The target is the ribosome-associated translation inhibitor RaiA, from Pseudomonadota.

Target sequence: MKLPLQVSFHGIDRSEALENLIAKEVEGLHKFDADLISCRVAIESEGRHQNQGRECSVRVALNAPGHEFIMNTKNEDAHAAVRAAFDSLARQVKDNAAKRRGN

Starting minibinder sequence: SELRRRAVEIFKEGLLRYIEENTPEAAERYLEEALREAEALFREAGRDRRLARYLYEVARGFVNHAGFDDPELFRRLRRRAERWYRRLRRRAR

Co-folded model of the target and the binder:
């Protein structure tokens, strides 16, 4: 990543496990595009409203040459929301990188 | 390329300073400073059009990072970077 990765938490305490997962996912994106510019991630939760229906949302803004990717996923499990966001981003980054090389 | 590396360093330095201070005023100030340094690099490189585009792409990375949680700040920073880039395009080879 050309610019530093930044992860923020809103309504939920910082989690080293989530930060490490996100860092690993971001590192994995580089295998599809070595020219990624920046990635910003926010994790949001209504912690005081936690019960069997509570929701964590993950917002990601990813910049690559010529493209901006925005992803928002939701899940009761923050790790699942992170994995889903980065699974979708990986597909989009891979497709964009292939188009950029093939064009 | 060495020019692209220098372009990244300009905006990276500005972003790191913004992250430490973490205010809307700091975002605006450090973007302005980075844009001035980027324009100097553009001139040094002979006003190359491809470099101008790359500088703008890295500047948009700064804008999207700094404005991620603040829609009003995002719009102000984006407009500033867009106006700056349009001026560079007019001067590009």

All structures here are models, so every effect on binding is a prediction rather than a measurement.

What happens when the binder takes L to F at position 15 and F to Q at position 68? L15, in its first helix, rests on target L3 and P4, while F68, in a loop, covers target R40, V41, A42 and R59 through A61.

Result: Predicted binding is much weaker, and no reliable pose emerges. Glutamine may cover those strands poorly, though either replacement could be responsible.

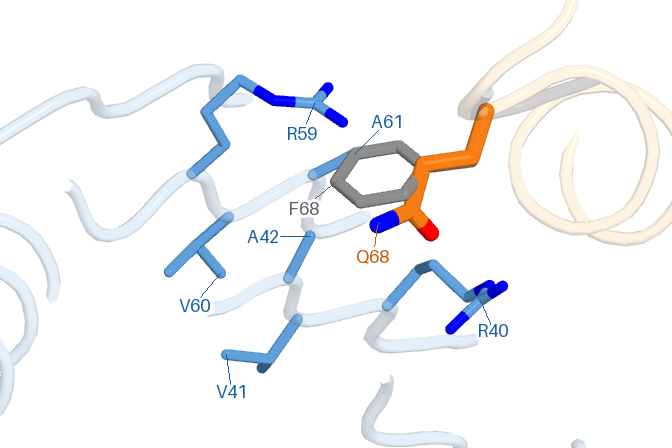
F to Q at position 68, overlaid on the earlier pose near target R40, A42 and R59, with the old side chain gray, the new orange and target residues blue. Throughout, dashed lines are the polar contacts of just the one model drawn; only those that persist from model to model count as bonds in the text.

What about K to Q at position 12 and L to K at position 15? K12 only grazes target K2, L3 and P4, beside the L15 contact.

Result: The calculation disfavors the pair and gives no dependable pose. A charged lysine probably suits the nonpolar L3 and P4 less than leucine does.

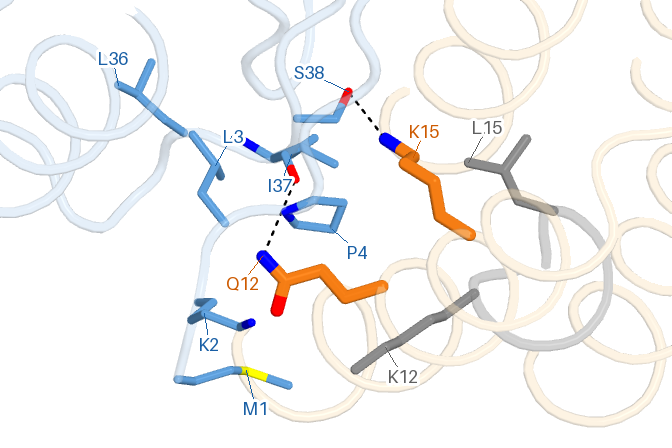
K to Q at position 12 and L to K at position 15, near target K2, L3 and P4.

How does the starting design respond to K to R at position 12 and F to W at position 62? Both old residues lightly brush target L3, with F62 on the third helix.

Result: Predicted binding is stronger, and this becomes the running best. R12 hydrogen-bonds to the target's K2 backbone and packs on P4, while binder G61 gains a backbone hydrogen bond to target S38. W62 still hardly touches, so arginine's reach is the likelier explanation.

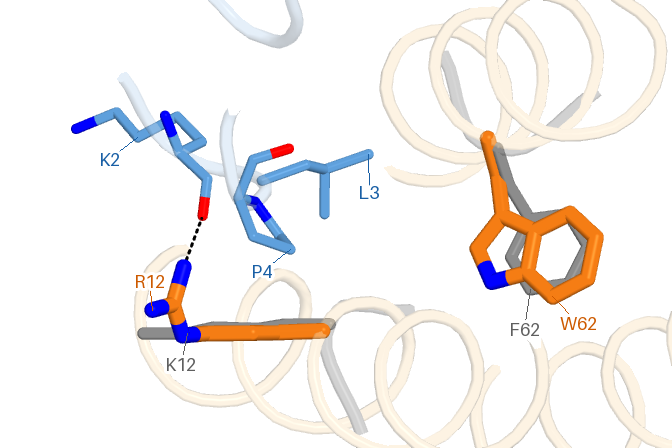
K to R at position 12 and F to W at position 62, beside target K2, L3 and P4.

What follows from V to G at position 8 and F to Y at position 68? V8 lies against target K2, and F68 against the strands bearing R40 and R59.

Result: This step is heavily disfavored by the calculation, with no trustworthy pose. Glycine may loosen the first helix, or tyrosine's hydroxyl may fit badly.

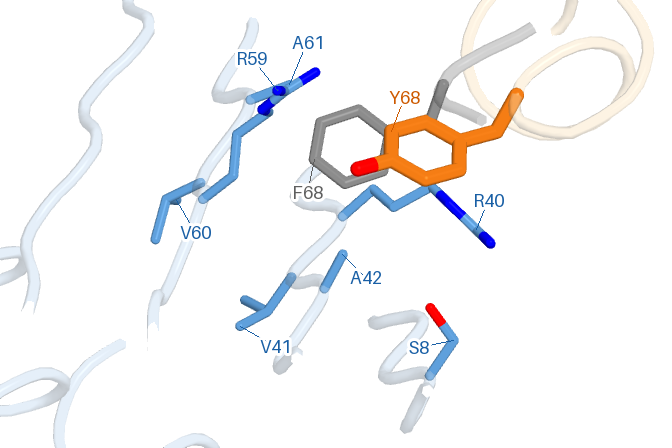
F to Y at position 68, near target R40, A42, R59 and A61.

Where do L to A at position 15, N to V at position 64 and D to K at position 69 lead? L15 contacts target L3 and P4, and N64 hydrogen-bonds to target N63 and E68. D69 hydrogen-bonds to target H10 and forms salt bridges with R40 and R59, although like-charged E44 is close.

Result: Predicted binding is far weaker, and the model cannot place the binder reliably. Lysine facing arginines suggests repulsion, but lost packing and hydrogen bonds could matter too.

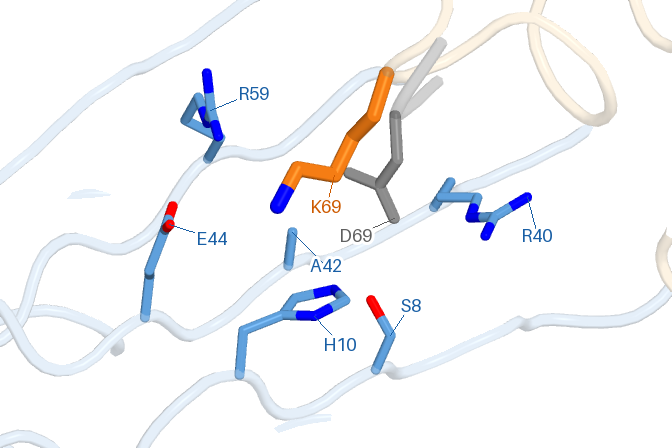
D to K at position 69, near target H10, R40, E44 and R59.

What do E to Q at position 57 and H to F at position 65 do? On the third helix, E57 touches target P65 and hydrogen-bonds to the G66 backbone. H65 hydrogen-bonds to the target's P4 backbone and rests on Q6 and R40.

Result: Predicted binding is much stronger, making this the running best. Q57 packs on P65 and G66, and F65 spreads across Q6, S38, C39 and R40. Binder R12 trades its K2 hydrogen bond for bonds to target H30 and the backbones of A34 and L36, while V8 leaves K2 and L15 leaves L3. A nonpolar ring may seat better on the strands, though the two replacements are not separated.

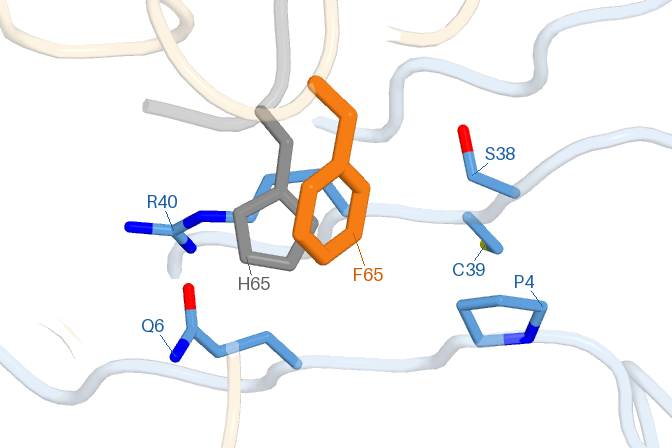
H to F at position 65, beside target Q6, S38, C39 and R40.

How do R to Y at position 12, V to I at position 58 and D to T at position 69 fare? R12 holds its new hydrogen bonds, V58 meets target I37 and P65, and D69 pairs with target R40 and R59.

Result: The calculation strongly disfavors them. Y12 moves to target M1, P4 and the K2 backbone, I58 keeps only I37, and T69 makes just glancing contact. The missing salt bridges plausibly contribute.

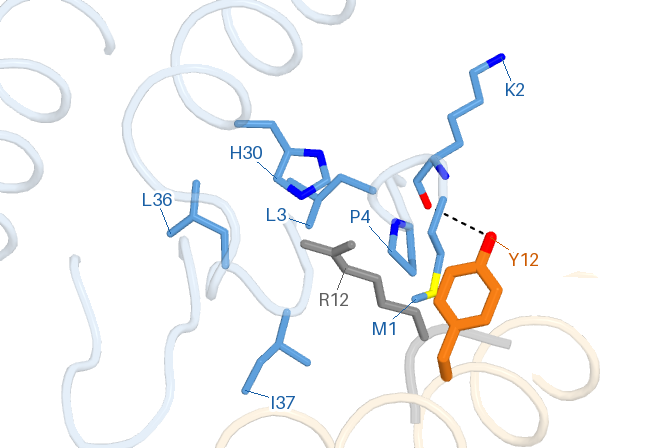
R to Y at position 12, near target M1, K2, P4 and H30.

What about R to F at position 5, R to M at position 12 and G to S at position 61? R5 has no lasting target contact, R12 bonds to target H30, A34 and L36, and G61 skims target I37, S38 and N63.

Result: Predicted binding is about the same, so the running best stands. F5 stays off the target, M12 packs on M1, L3, P4 and I37, and S61 meets I37 and N63 and hydrogen-bonds to the A64 backbone. These contacts may offset the loss of arginine's bonds.

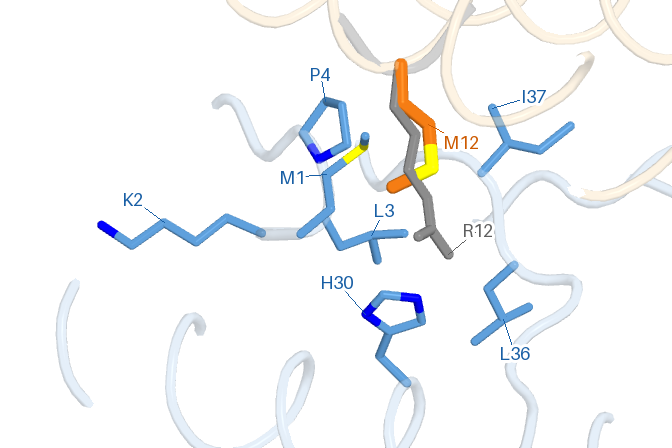
R to M at position 12, near target M1, L3, P4 and I37.

What comes of V to L at position 8, N to H at position 64 and F to W at position 68? V8 now touches target D35, N64 bonds to target N63 and touches E68, and F68 covers target R40, A42, R59 and A61.

Result: The calculation shows little change, and nothing is carried forward. L8 keeps D35, H64 keeps only E68, and W68 retains all but A42. Binder F65 adds a backbone hydrogen bond to R40. Tryptophan's broad face seems able to stand in for phenylalanine's.

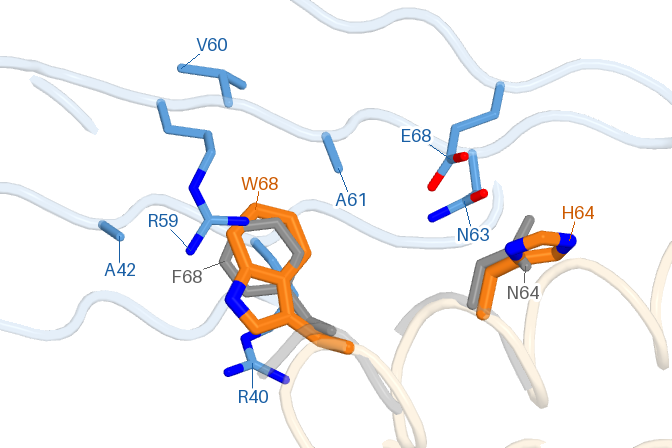
F to W at position 68 and N to H at position 64, near target R40, R59, N63 and E68.

How about N to E at position 22 and F to Q at position 65? N22, in a loop, hydrogen-bonds to target Q6, which F65 also covers along with S38 through R40.

Result: Predicted binding is weaker. E22 scarcely reaches Q6. Q65 hydrogen-bonds to Q6 and the P4 backbone but leaves S38 and C39, and binder R12 loses its bonds to H30, A34 and L36. The new polar contacts apparently fail to repay these losses.

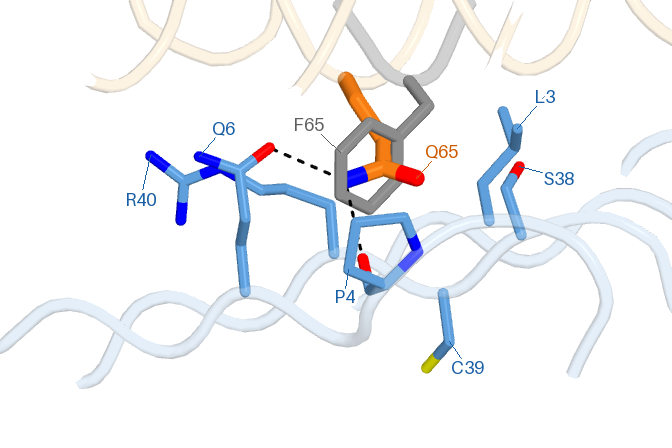
F to Q at position 65, near target P4, Q6, S38 and R40.

What is the effect of Q to N at position 57 and F to L at position 68? Q57 lies on target P65 and G66, and F68 spans the strands around target R40 and R59.

Result: The pair is sharply disfavored by the calculation. N57 keeps the same partners, but L68 reaches only R40, suggesting that leucine is too small for this surface.

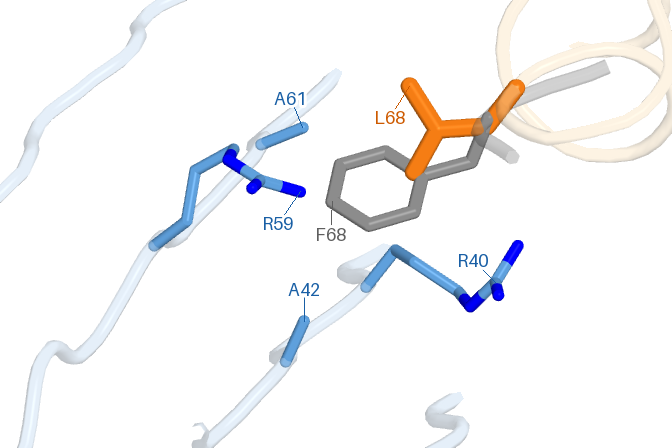
F to L at position 68, near target R40, A42, R59 and A61.

What do L to R at position 16, Q to N at position 57 and G to N at position 61 bring? L16 sits on target P4, Q57 sits on target P65 and G66, and G61 lightly meets target I37, S38 and N63.

Result: Much weaker binding is predicted. R16 turns to M1 and the K2 backbone, and N57 loses P65. N61 hydrogen-bonds to N63 and the A64 backbone, and binder D69 to H10. Lost packing on the prolines, or crowding at position 61, may outweigh those gains.

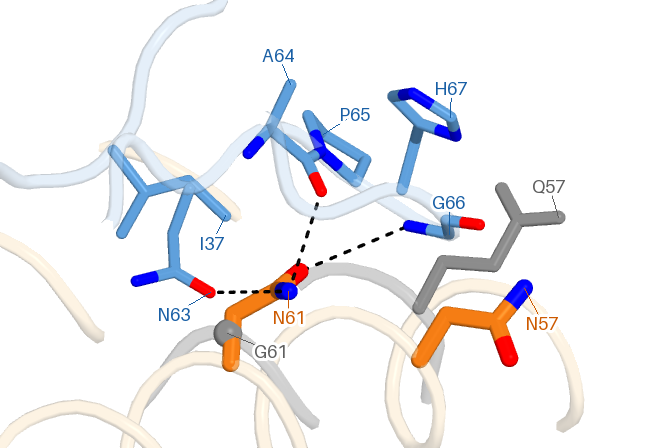
G to N at position 61 and Q to N at position 57, near target N63, A64, P65 and G66.

What happens with R to Y at position 12, V to T at position 58 and F to E at position 65? R12 bonds to target H30, A34 and L36, V58 touches target I37 and P65, and F65 covers target Q6 and S38 through R40.

Result: The calculation strongly disfavors this step and finds no convincing pose. Putting polar side chains at two packing positions is a plausible cause.

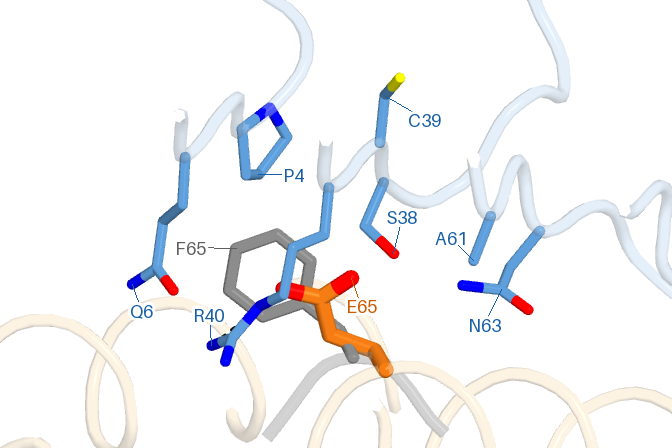
F to E at position 65, near target Q6, S38, C39 and R40.

What if the running best takes R to K at position 12 and F to H at position 65? Both restore starting residues, replacing the arginine by target H30 and the ring over target S38 and C39.

Result: Predicted binding is far weaker, and the pose shifts. K12 merely grazes K2 through P4, while H65 bonds to Q6 and touches R40 but leaves S38 and C39. Binder I19, N22 and Y54 lose their contacts with target P4, Q6 and P65, respectively, suggesting that the replaced pair helps seat the whole binder.

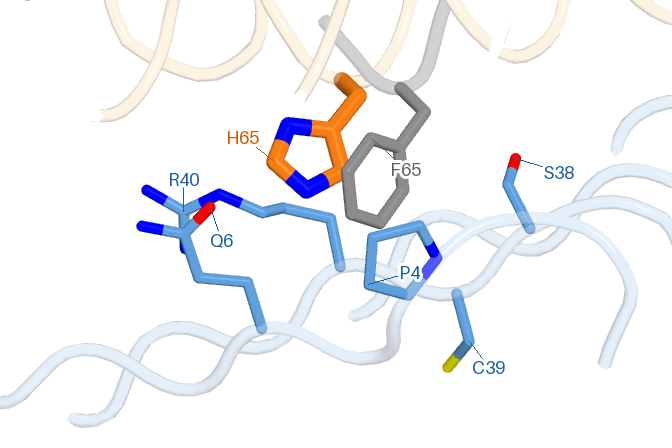
F to H at position 65, near target Q6, S38, C39 and R40.

How do V to I at position 8 and R to E at position 60 compare? V8 rests on target D35, while R60, on the third helix, has no persistent partner on the target.

Result: The calculation favors the pair, which becomes the running best. I8 keeps D35, E60 remains unengaged, and binder N64 gains packing on target N63. These small differences do not clearly explain the gain.

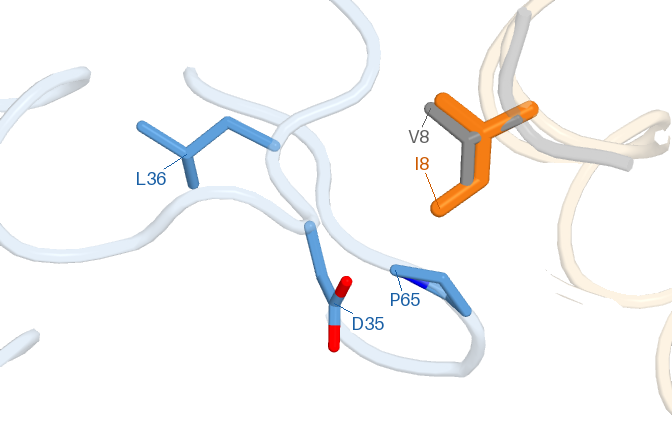
V to I at position 8, near target D35, L36 and P65.

What about R to F at position 12, Q to E at position 57 and N to L at position 64? R12 touches target M1, P4 and H30 and bonds to the A34 and L36 backbones. Q57 covers target P65 and G66, and N64 bonds to target N63.

Result: Predicted binding is much weaker. F12 packs on M1, L3, P4 and I37, E57 keeps its partners, and L64 packs on N63 and E68. Hydrogen bonds vanish at positions 12 and 64, but similar losses were tolerated earlier, so the explanation is incomplete.

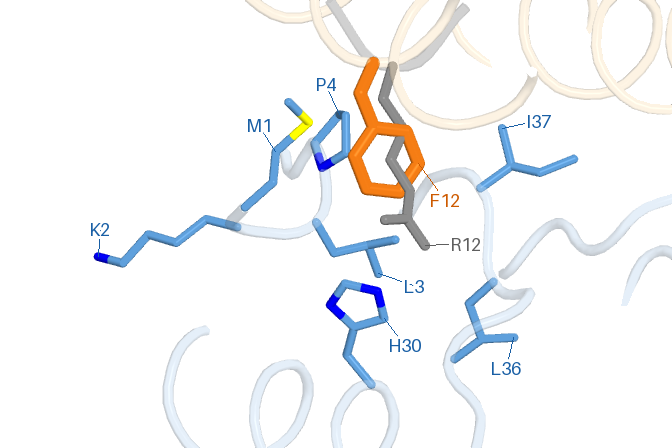
R to F at position 12, near target M1, L3, P4 and I37.

Where do Y to L at position 54 and G to Y at position 61 lead? Y54 leans on target P65, and G61 just brushes target I37, S38 and N63.

Result: The calculation heavily disfavors them. L54 keeps P65, and Y61 packs on I37, N63 and A64, bonding to the A64 backbone. Despite gains elsewhere, including a salt bridge from binder R4 to target D35, binder V58 loses P65 and N64 loses N63. The bulky ring may wedge its neighbors away.

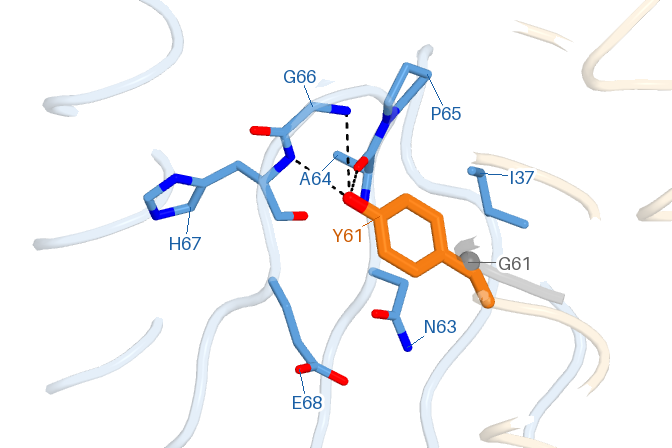
G to Y at position 61, near target I37, N63, A64 and P65.

What follows from E to Q at position 60, W to F at position 62 and F to K at position 74? W62 faintly touches target I37, while E60 and the fourth helix's F74 have no stable target contact.

Result: Stronger binding is predicted, and all three replacements are kept. Q60 just reaches target G66, and F62 and K74 make no steady contact, so the interface offers no clear reason.

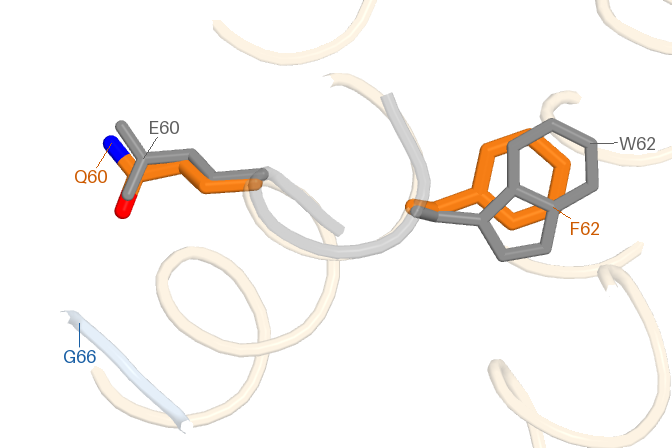
E to Q at position 60 and W to F at position 62, with target G66.

That design is the overall best, with a confidently modeled interface and much stronger predicted binding than the start. It carries I8, R12, Q57, Q60, F65 and K74, with position 62 back at phenylalanine.

Final sequence: SELRRRAIEIFREGLLRYIEENTPEAAERYLEEALREAEALFREAGRDRRLARYLYQVAQGFVNFAGFDDPELKRRLRRRAERWYRRLRRRAR

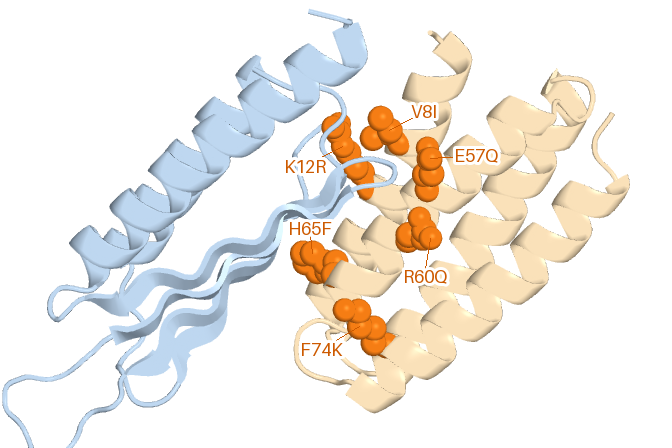
The final complex, with the target pale blue, the binder pale orange and side chains that differ from the start as orange spheres.

What does this target want from a binder? With the caution that every step combines replacements, the predictions favor aromatic cover for its strands: phenylalanine at binder position 65, over target L5, Q6 and S38 through R40, and phenylalanine or perhaps tryptophan at 68, over R40, R59 and A61. Beside them, they favor aspartate at 69 to pair with target R40 and R59.

On the first helix, they favor arginine at 12, reaching target H30 and the A34 and L36 backbones, though methionine is tolerated in one combination. Nonpolar L15, L16 and I19 gather around target P4, and I8 meets D35. Binder Y54, Q57 and V58 cover target P65, while asparagines at 22 and 64 hydrogen-bond to target Q6 and N63.

The disfavored designs suggest avoiding polar residues at 65, leucine, glutamine or possibly tyrosine at 68, loss of the negative charge at 69, aromatics at 12, and anything larger than serine at 61. Extra hydrogen bonds alone do not ensure stronger predicted binding, particularly when they come at the cost of packing.